Nanobody mutants against an Actinomycetes antibiotic biosynthesis monooxygenase

The target is antibiotic biosynthesis monooxygenase from Actinomycetes: MSEVRLTGQLICTDAHELAVVEEHLPDHIARTRAELGCLAFSVDQTREPLIWQVSERFADPAAFATHQERVASNERGQATAGIERRYSVDGMPATDS

Starting nanobody, numbered sequentially along the chain: QVQLVETGGGLVQPGGSLRLSCTASGFTLSDYIMNWVRQAPGKGLEWLSGIFWGGDITYYADSVKGRFTISRDNAKNTLYLQMNSLQPDDTAVYFCARYSLSGGKLKVDYWGQGTQVTVSS

Modelled complex:
């Protein structure tokens, strides 16, 4: 089993994008932390109000991929899809085979 | 009929650049997690980089971070790998691969034919 870690920043460009993040974030965090393969999940506003620090840990690549599929397919994930992400992901170059 | 076709390989000098393309047919690229994998002569497979269907989550093996960039053009149904600062150790057959998530497992269900990249002075 290979743990997957994501770190990085969600970078809003204006007050509209910030409002979208703030609207959706509490429910997103709660639901993500309830996923069986989620080991840790945080999204914290930095001293620069438009910039959010993201940190995620998942038990294995399949758990991370499942999480990303849910995010991509739901209305909340789609609402934030255009917001710039500068992420680094470790642990994904593995398969369950 | 799912098909992945890699192009853009060739001979390049150390320090050079190449851009590989992987054109998909029979499915929509943006519905899948797509990867680049290479196999050097006499070696096993090395997973290099992947891109999630939204395009905003990408990942890289440590061996290629900062030198390689994965990208995708959904309108052309094509995956790319921009390779910069190439060195002899990058010599390999490069494959694109489609991941499938089934039964809580992440597996490659389709491979391309591969394209040869040779880095030699």

Every structure here, and every gain or loss in binding, is computed rather than measured.

The first mutant is I57L/L106N. The binder's I57, in CDR2, rests against target F64, Q68 and Y87, while its L106, in CDR3, covers P61, A62 and A65 on a target helix. The pair is predicted to impair binding. No reliable pose emerges, but polar asparagine plausibly suits that nonpolar helix patch poorly.

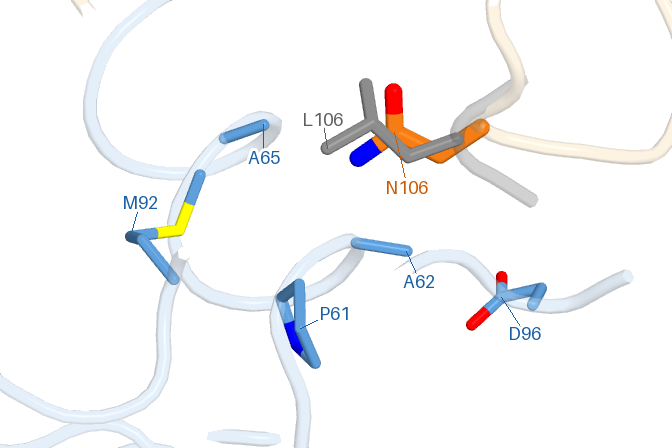
L106N overlaid on the starting pose, with the old side chain gray, the new one orange and target residues, including P61, A62 and A65, blue. Each close-up shows one of several predicted models, with close polar atoms joined by dashes; a bond that most other predictions lack is treated as absent in the text.

Y59M/K105M replaces a CDR2 tyrosine lying on target V89 and M92 and a CDR3 lysine that grazes target A62. Predicted binding is impaired. The binder cannot be placed with confidence, so contacts offer no explanation.

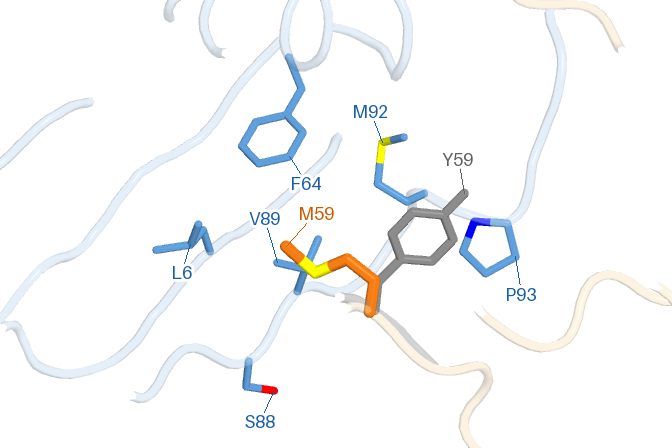
Y59M on the starting pose, near target V89, M92 and P93.

Y59L/L106N revisits the tyrosine on target V89 and M92 and the leucine on the target helix. This too is predicted to impair binding, and the pose is uncertain. L106N has now appeared in two losses, though never alone.

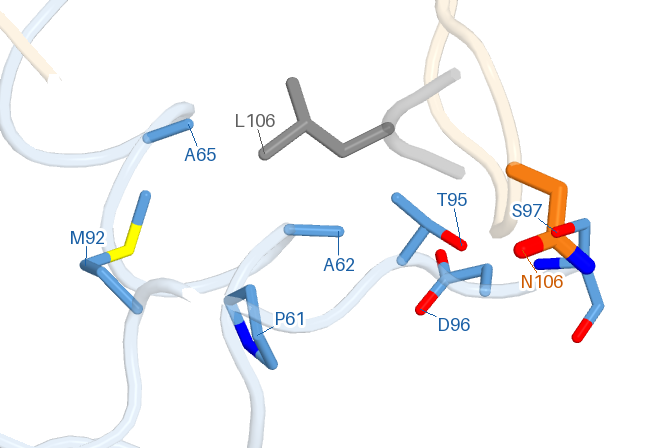
L106N on the starting pose, facing target P61, A62 and A65.

I33Y/F52S/L106Y spans all three CDRs. Binder I33 brushes target A65, F52 sits among target F64, A65, Q68 and M92, and L106 meets the same helix. The calculation predicts impaired binding, with no dependable pose. Serine probably cannot replace the broad packing of the F52 ring.

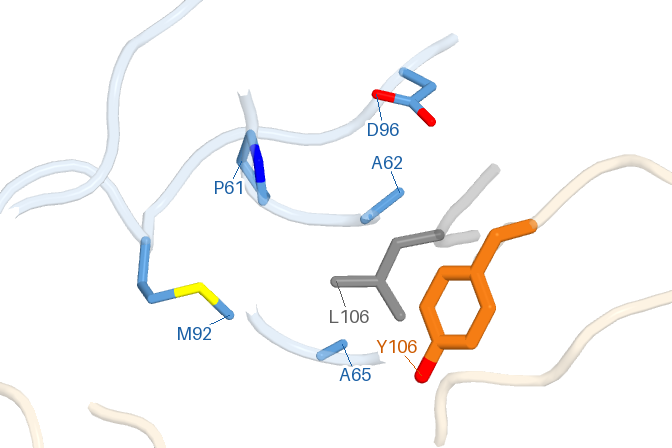
L106Y on the starting pose, beside target P61, A62 and A65.

In Y99M/K107F, both in CDR3, the outgoing tyrosine skims target A94 and T95, and the lysine has no steady partner. The mutant is predicted to improve binding and becomes the reference, the design that subsequent mutants are built on and compared with. Neither new side chain holds a lasting target contact, so the gain is unexplained.

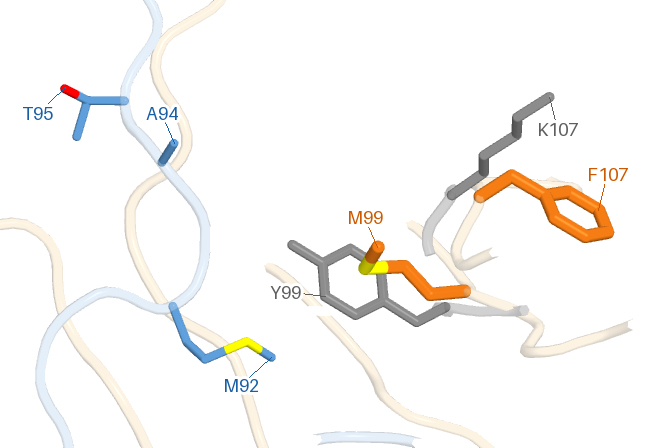
Y99M/K107F with target M92, A94 and T95.

T28A/I57L/Y59V changes a CDR1 threonine with no regular contact, the isoleucine now on target Q68 and Y87, and the tyrosine on target V89, M92 and P93. A large impairment of binding is predicted. The pose is unresolved; reshaping two neighboring CDR2 contacts may spoil their fit in this background.

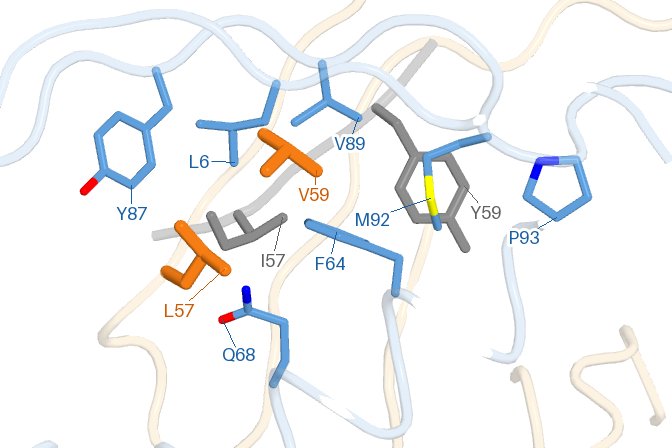
I57L/Y59V with target Q68, Y87, V89 and M92.

L29V/D56G/I57L alters the same isoleucine, plus binder L29, which has no stable contact, and D56, now only just reaching target R85. These mutations are predicted to improve binding, and all three enter the reference. Binder L57 nestles against target L6, F64, Y87 and V89, while V29 and G56 make no steady contact. Since I57L also appears in two losing mutants, context seems to matter: flexible glycine may help the adjacent leucine reach this hydrophobic cluster.

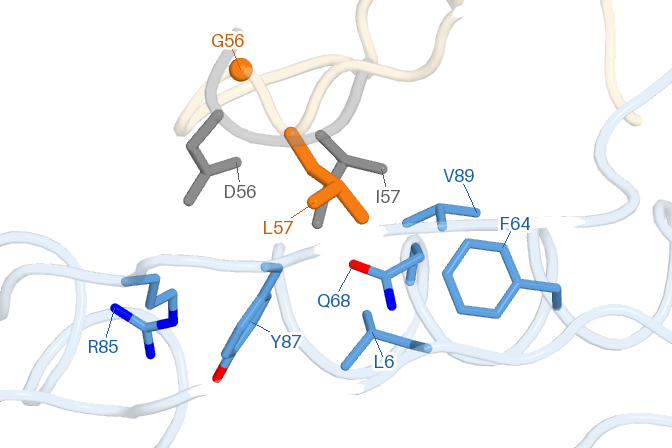
D56G/I57L with target L6, F64, R85, Y87 and V89.

I33V/F52G trims the isoleucine near target A65 and removes the ring contacting target F64, A65, Q68 and M92. Binding is predicted to be severely impaired. No trustworthy pose results, and as with F52S, lost aromatic packing is the likely cause.

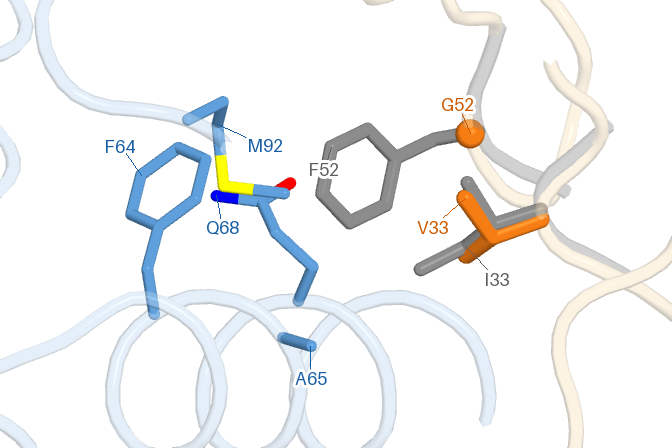
I33V/F52G on the reference pose, with target F64, A65, Q68 and M92.

F52Y/L57F/L101R modifies that same ring, the leucine in the target's hydrophobic cluster, and a CDR3 leucine on target A65 and T66. The combination is predicted to impair binding sharply, leaving the placement uncertain. All three side chains grow, so crowding is possible, as is a cost for burying arginine's charge.

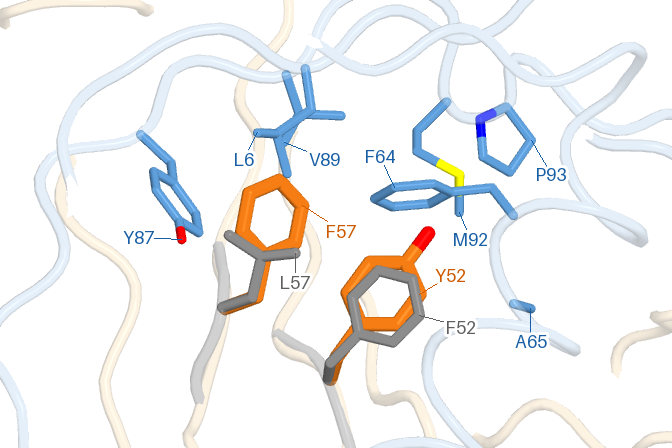
F52Y/L57F on the reference pose, among target L6, F64, A65 and Y87.

F52Y/L57D/L106V changes the same two CDR2 residues along with the leucine over target P61, A62 and A65. Again the prediction is greatly impaired binding, without a credible pose. Aspartate would be costly to bury among hydrophobic residues, although the other mutations may contribute.

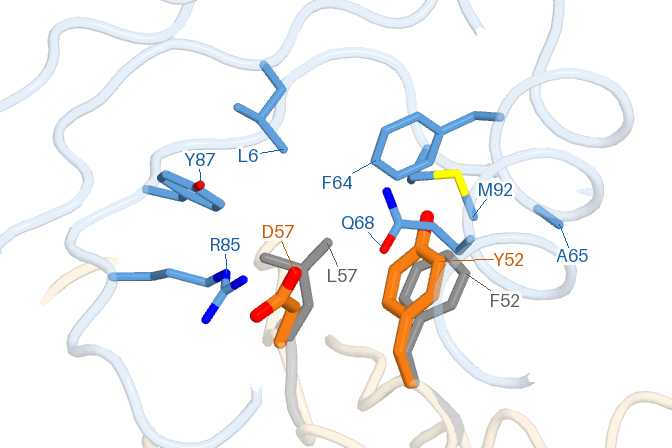
F52Y/L57D on the reference pose, near target L6, F64, Q68 and Y87.

For Y59R/G104Y, the original tyrosine lies across target V89, M92 and P93, and the CDR3 glycine lightly meets target A62. The two are predicted to impair binding heavily. With no firm pose, charge on a nonpolar patch and bulk beside the helix are only candidate reasons.

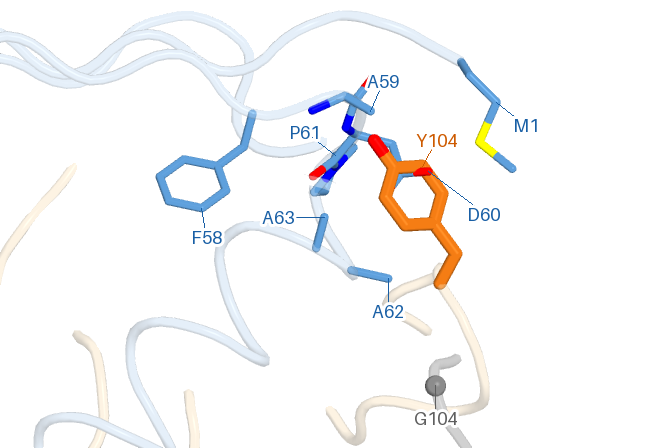
G104Y on the reference pose, beside target D60, P61, A62 and A63.

M99G/K105R/L106T stays within CDR3, where M99 and K105 glance off target T95 and A62, respectively, and L106 leans on the helix. Predicted binding is strongly impaired, and the binder finds no convincing position. Threonine may cover the helix less well than leucine, and glycine may loosen the loop.

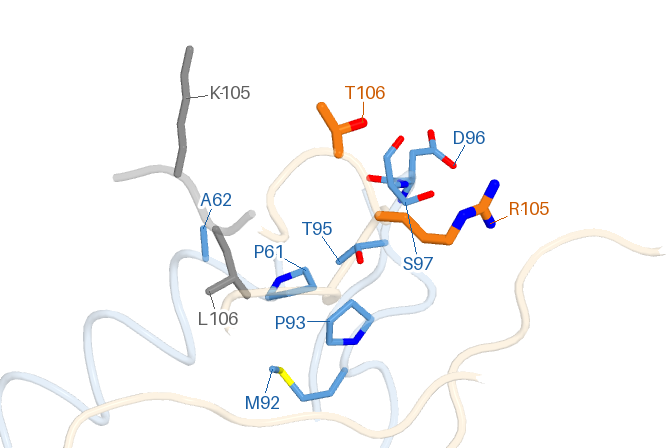
K105R/L106T on the reference pose, with target P61, A62 and M92.

Y59F/G104D/K105S takes the hydroxyl off the ring on target V89, M92 and P93, and replaces two residues bordering target A62. This set is predicted to impair binding greatly. Lacking a reliable pose, the modelling does not show whether the hydroxyl or the more negative CDR3 matters.

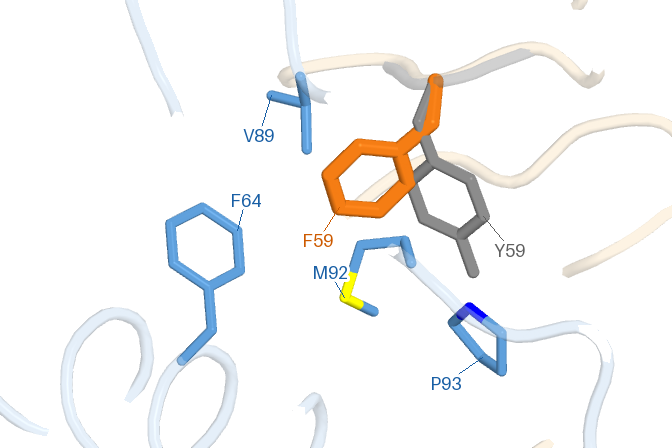
Y59F on the reference pose, against target V89, M92 and P93.

L57V/M99W/S100N shortens the leucine on target L6, F64, Y87 and V89, enlarges the methionine near target T95, and swaps a serine with no persistent contact. The result is a predicted impairment of binding. Binder V57 touches target F64, Q68 and Y87, W99 gains packing against target M92 and P93, and N100 has no steady partner. Valine's shorter reach may cost more than tryptophan adds.

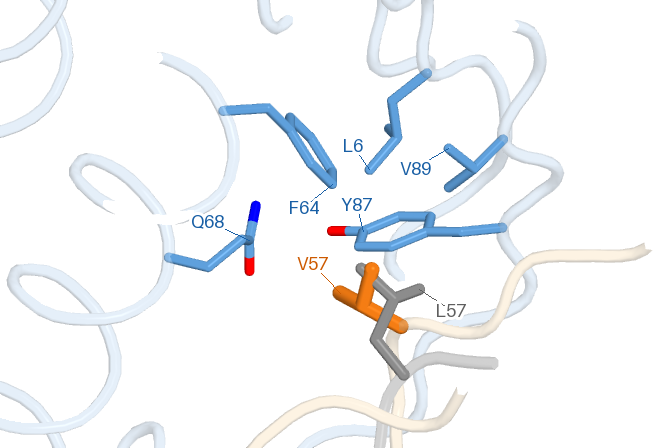
L57V with target L6, F64, Q68, Y87 and V89.

In T28A/T58S/Y59V, binder T28 has no regular contact, T58 brushes target V89, and Y59 covers target V89, M92 and P93. Binding is predicted to improve, making this the new reference. The pose shifts: binder V59 sits on target Y87 and V89, while A28 and S58 hold no steady contact. In the binder framework, L45 gains target A94, and W47 trades target T95 for V89 and M92. Binder F52 loses target M92, and L57 loses target F64.

The smaller valine may let the framework settle against the target strand and the loop after it. Yet T28A/I57L/Y59V fares much worse above, and this design differs from that mutant only by L29V/D56G/T58S. One or more of those three apparently makes the arrangement workable, despite making no lasting target contact.

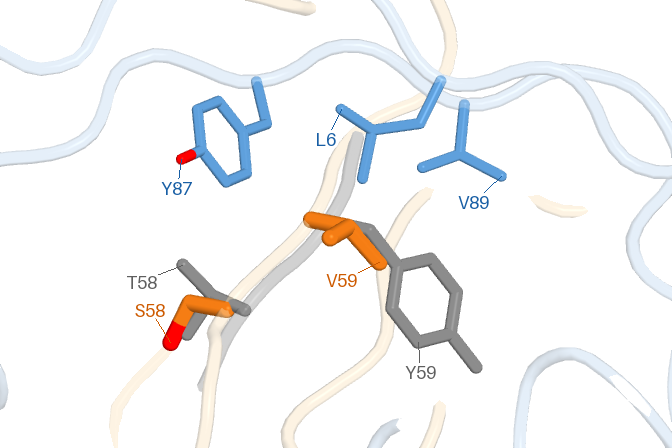
T58S/Y59V near target L6, Y87 and V89, with the previous binder overlaid on the new pose.

I33E/L101Y/V108Y replaces an isoleucine grazing target A65, a leucine now on target A62 and A65, and a CDR3 valine skirting target T95 and D96. The prediction is a severe impairment of binding, with no settled pose. The target's small alanines may accommodate neither a nearby charge nor a bulky ring.

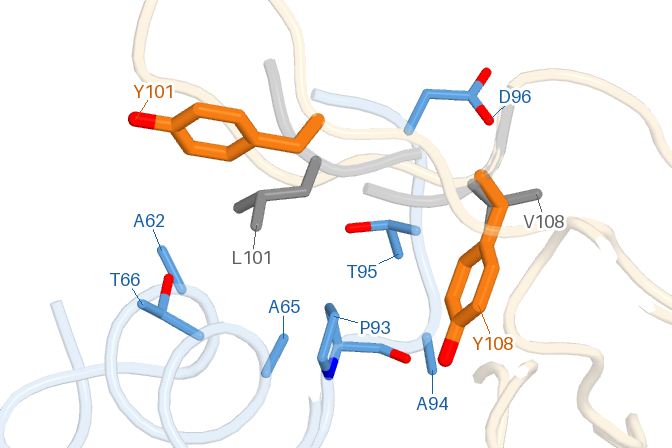
L101Y/V108Y on the reference pose, with target A62, A65, T95 and D96.

L57M/M99V keeps both sites hydrophobic; in the reference, the leucine contacts target Q68 and Y87, and the methionine now lies on target M92 and P93. The exchange is predicted to impair binding strongly. The pose is undetermined, but side-chain shape seems to matter beyond hydrophobicity at one or both sites.

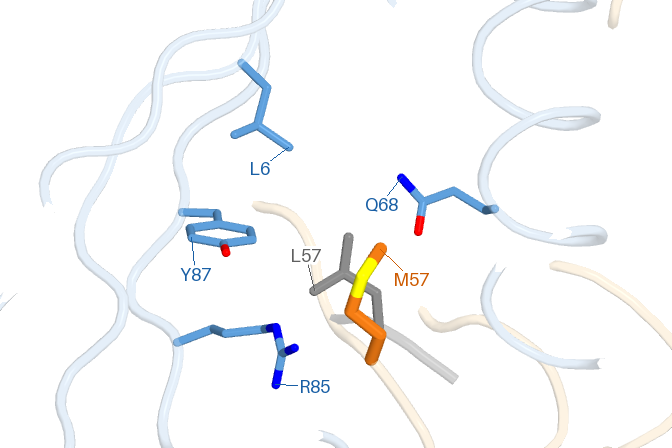
L57M on the reference pose, near target Q68 and Y87.

I33D/M99L/L106Q alters that methionine, the isoleucine beside target A65, and the leucine now against target P61, A65 and P93. Computed binding is greatly impaired, and no clear pose forms. Putting two polar groups by the nonpolar helix face is a plausible cause.

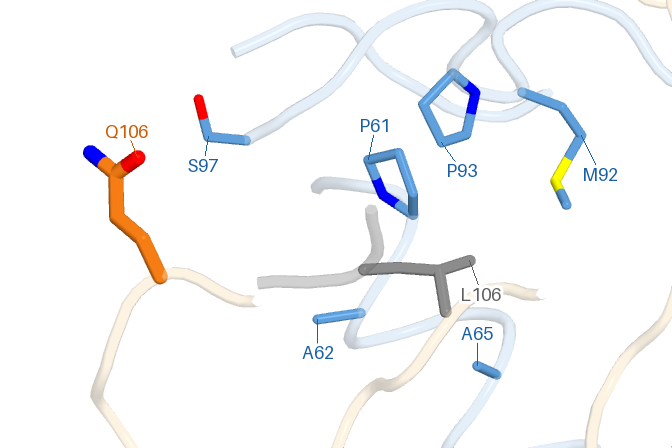
L106Q on the reference pose, facing target P61, A65 and P93.

L57G/V59Y/M99E removes the side chain on target Q68 and Y87, restores tyrosine where valine meets target Y87 and V89, and puts a charge at the site facing target M92 and P93. It is predicted to impair binding by a wide margin. The binder moves to a different surface, where the G57 backbone and Y59 hydrogen-bond to target E23. Binder Y59 also lies against target A19, E22 and E23, and E99 contacts and hydrogen-bonds to target H16. These contacts apparently do not repay the lost hydrophobic packing.

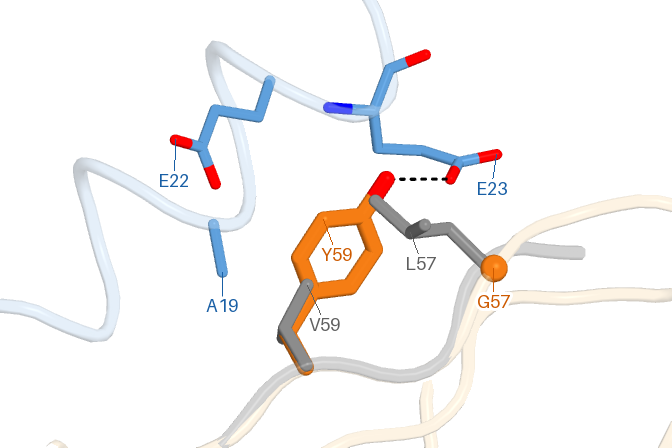
L57G/V59Y near target A19, E22 and E23, with the reference binder overlaid on the mutant's pose.

The best design overall carries T28A/L29V/D56G/I57L/T58S/Y59V/Y99M/K107F. It is predicted to bind far better than the start, with moderate confidence in its modelled interface.

Final sequence: QVQLVETGGGLVQPGGSLRLSCTASGFAVSDYIMNWVRQAPGKGLEWLSGIFWGGGLSVYADSVKGRFTISRDNAKNTLYLQMNSLQPDDTAVYFCARMSLSGGKLFVDYWGQGTQVTVSS

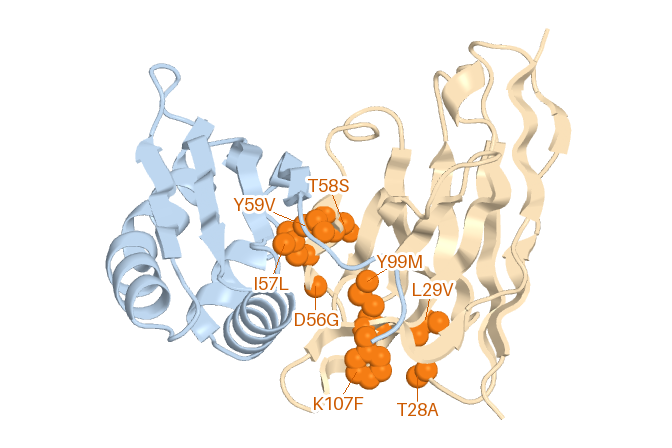
The whole final complex, with the target pale blue, the binder pale orange and side chains that differ from the start as orange spheres.

The predictions favor a largely hydrophobic binder surface spanning the target's P61–E69 helix, its R85–V89 strand and the following loop. On the helix, they favor aromatic F52 and W53 and leucines at binder positions 101 and 106, though W53 is untested. Along the strand, they favor binder L57 and compact V59, in the company of G56 and S58. The binder framework adds polar anchors there: Y60 forms backbone hydrogen bonds with target Y87 and V89, and K65 bonds to the backbone of target R86. On the loop, binder M99 covers target M92 and P93, W47 also meets M92, L45 and W111 contact target A94, W111 hydrogen-bonds to target D96, and F107 reaches target S97.

The predictions argue against shrinking binder F52 or adding a hydroxyl to it, replacing L57 or L106, enlarging L101, and placing charges at binder positions 33, 57, 59 or 99. Every mutant combines mutations, so these preferences are inferences, and a substitution disfavored in one background can be worth retesting once its neighbors change.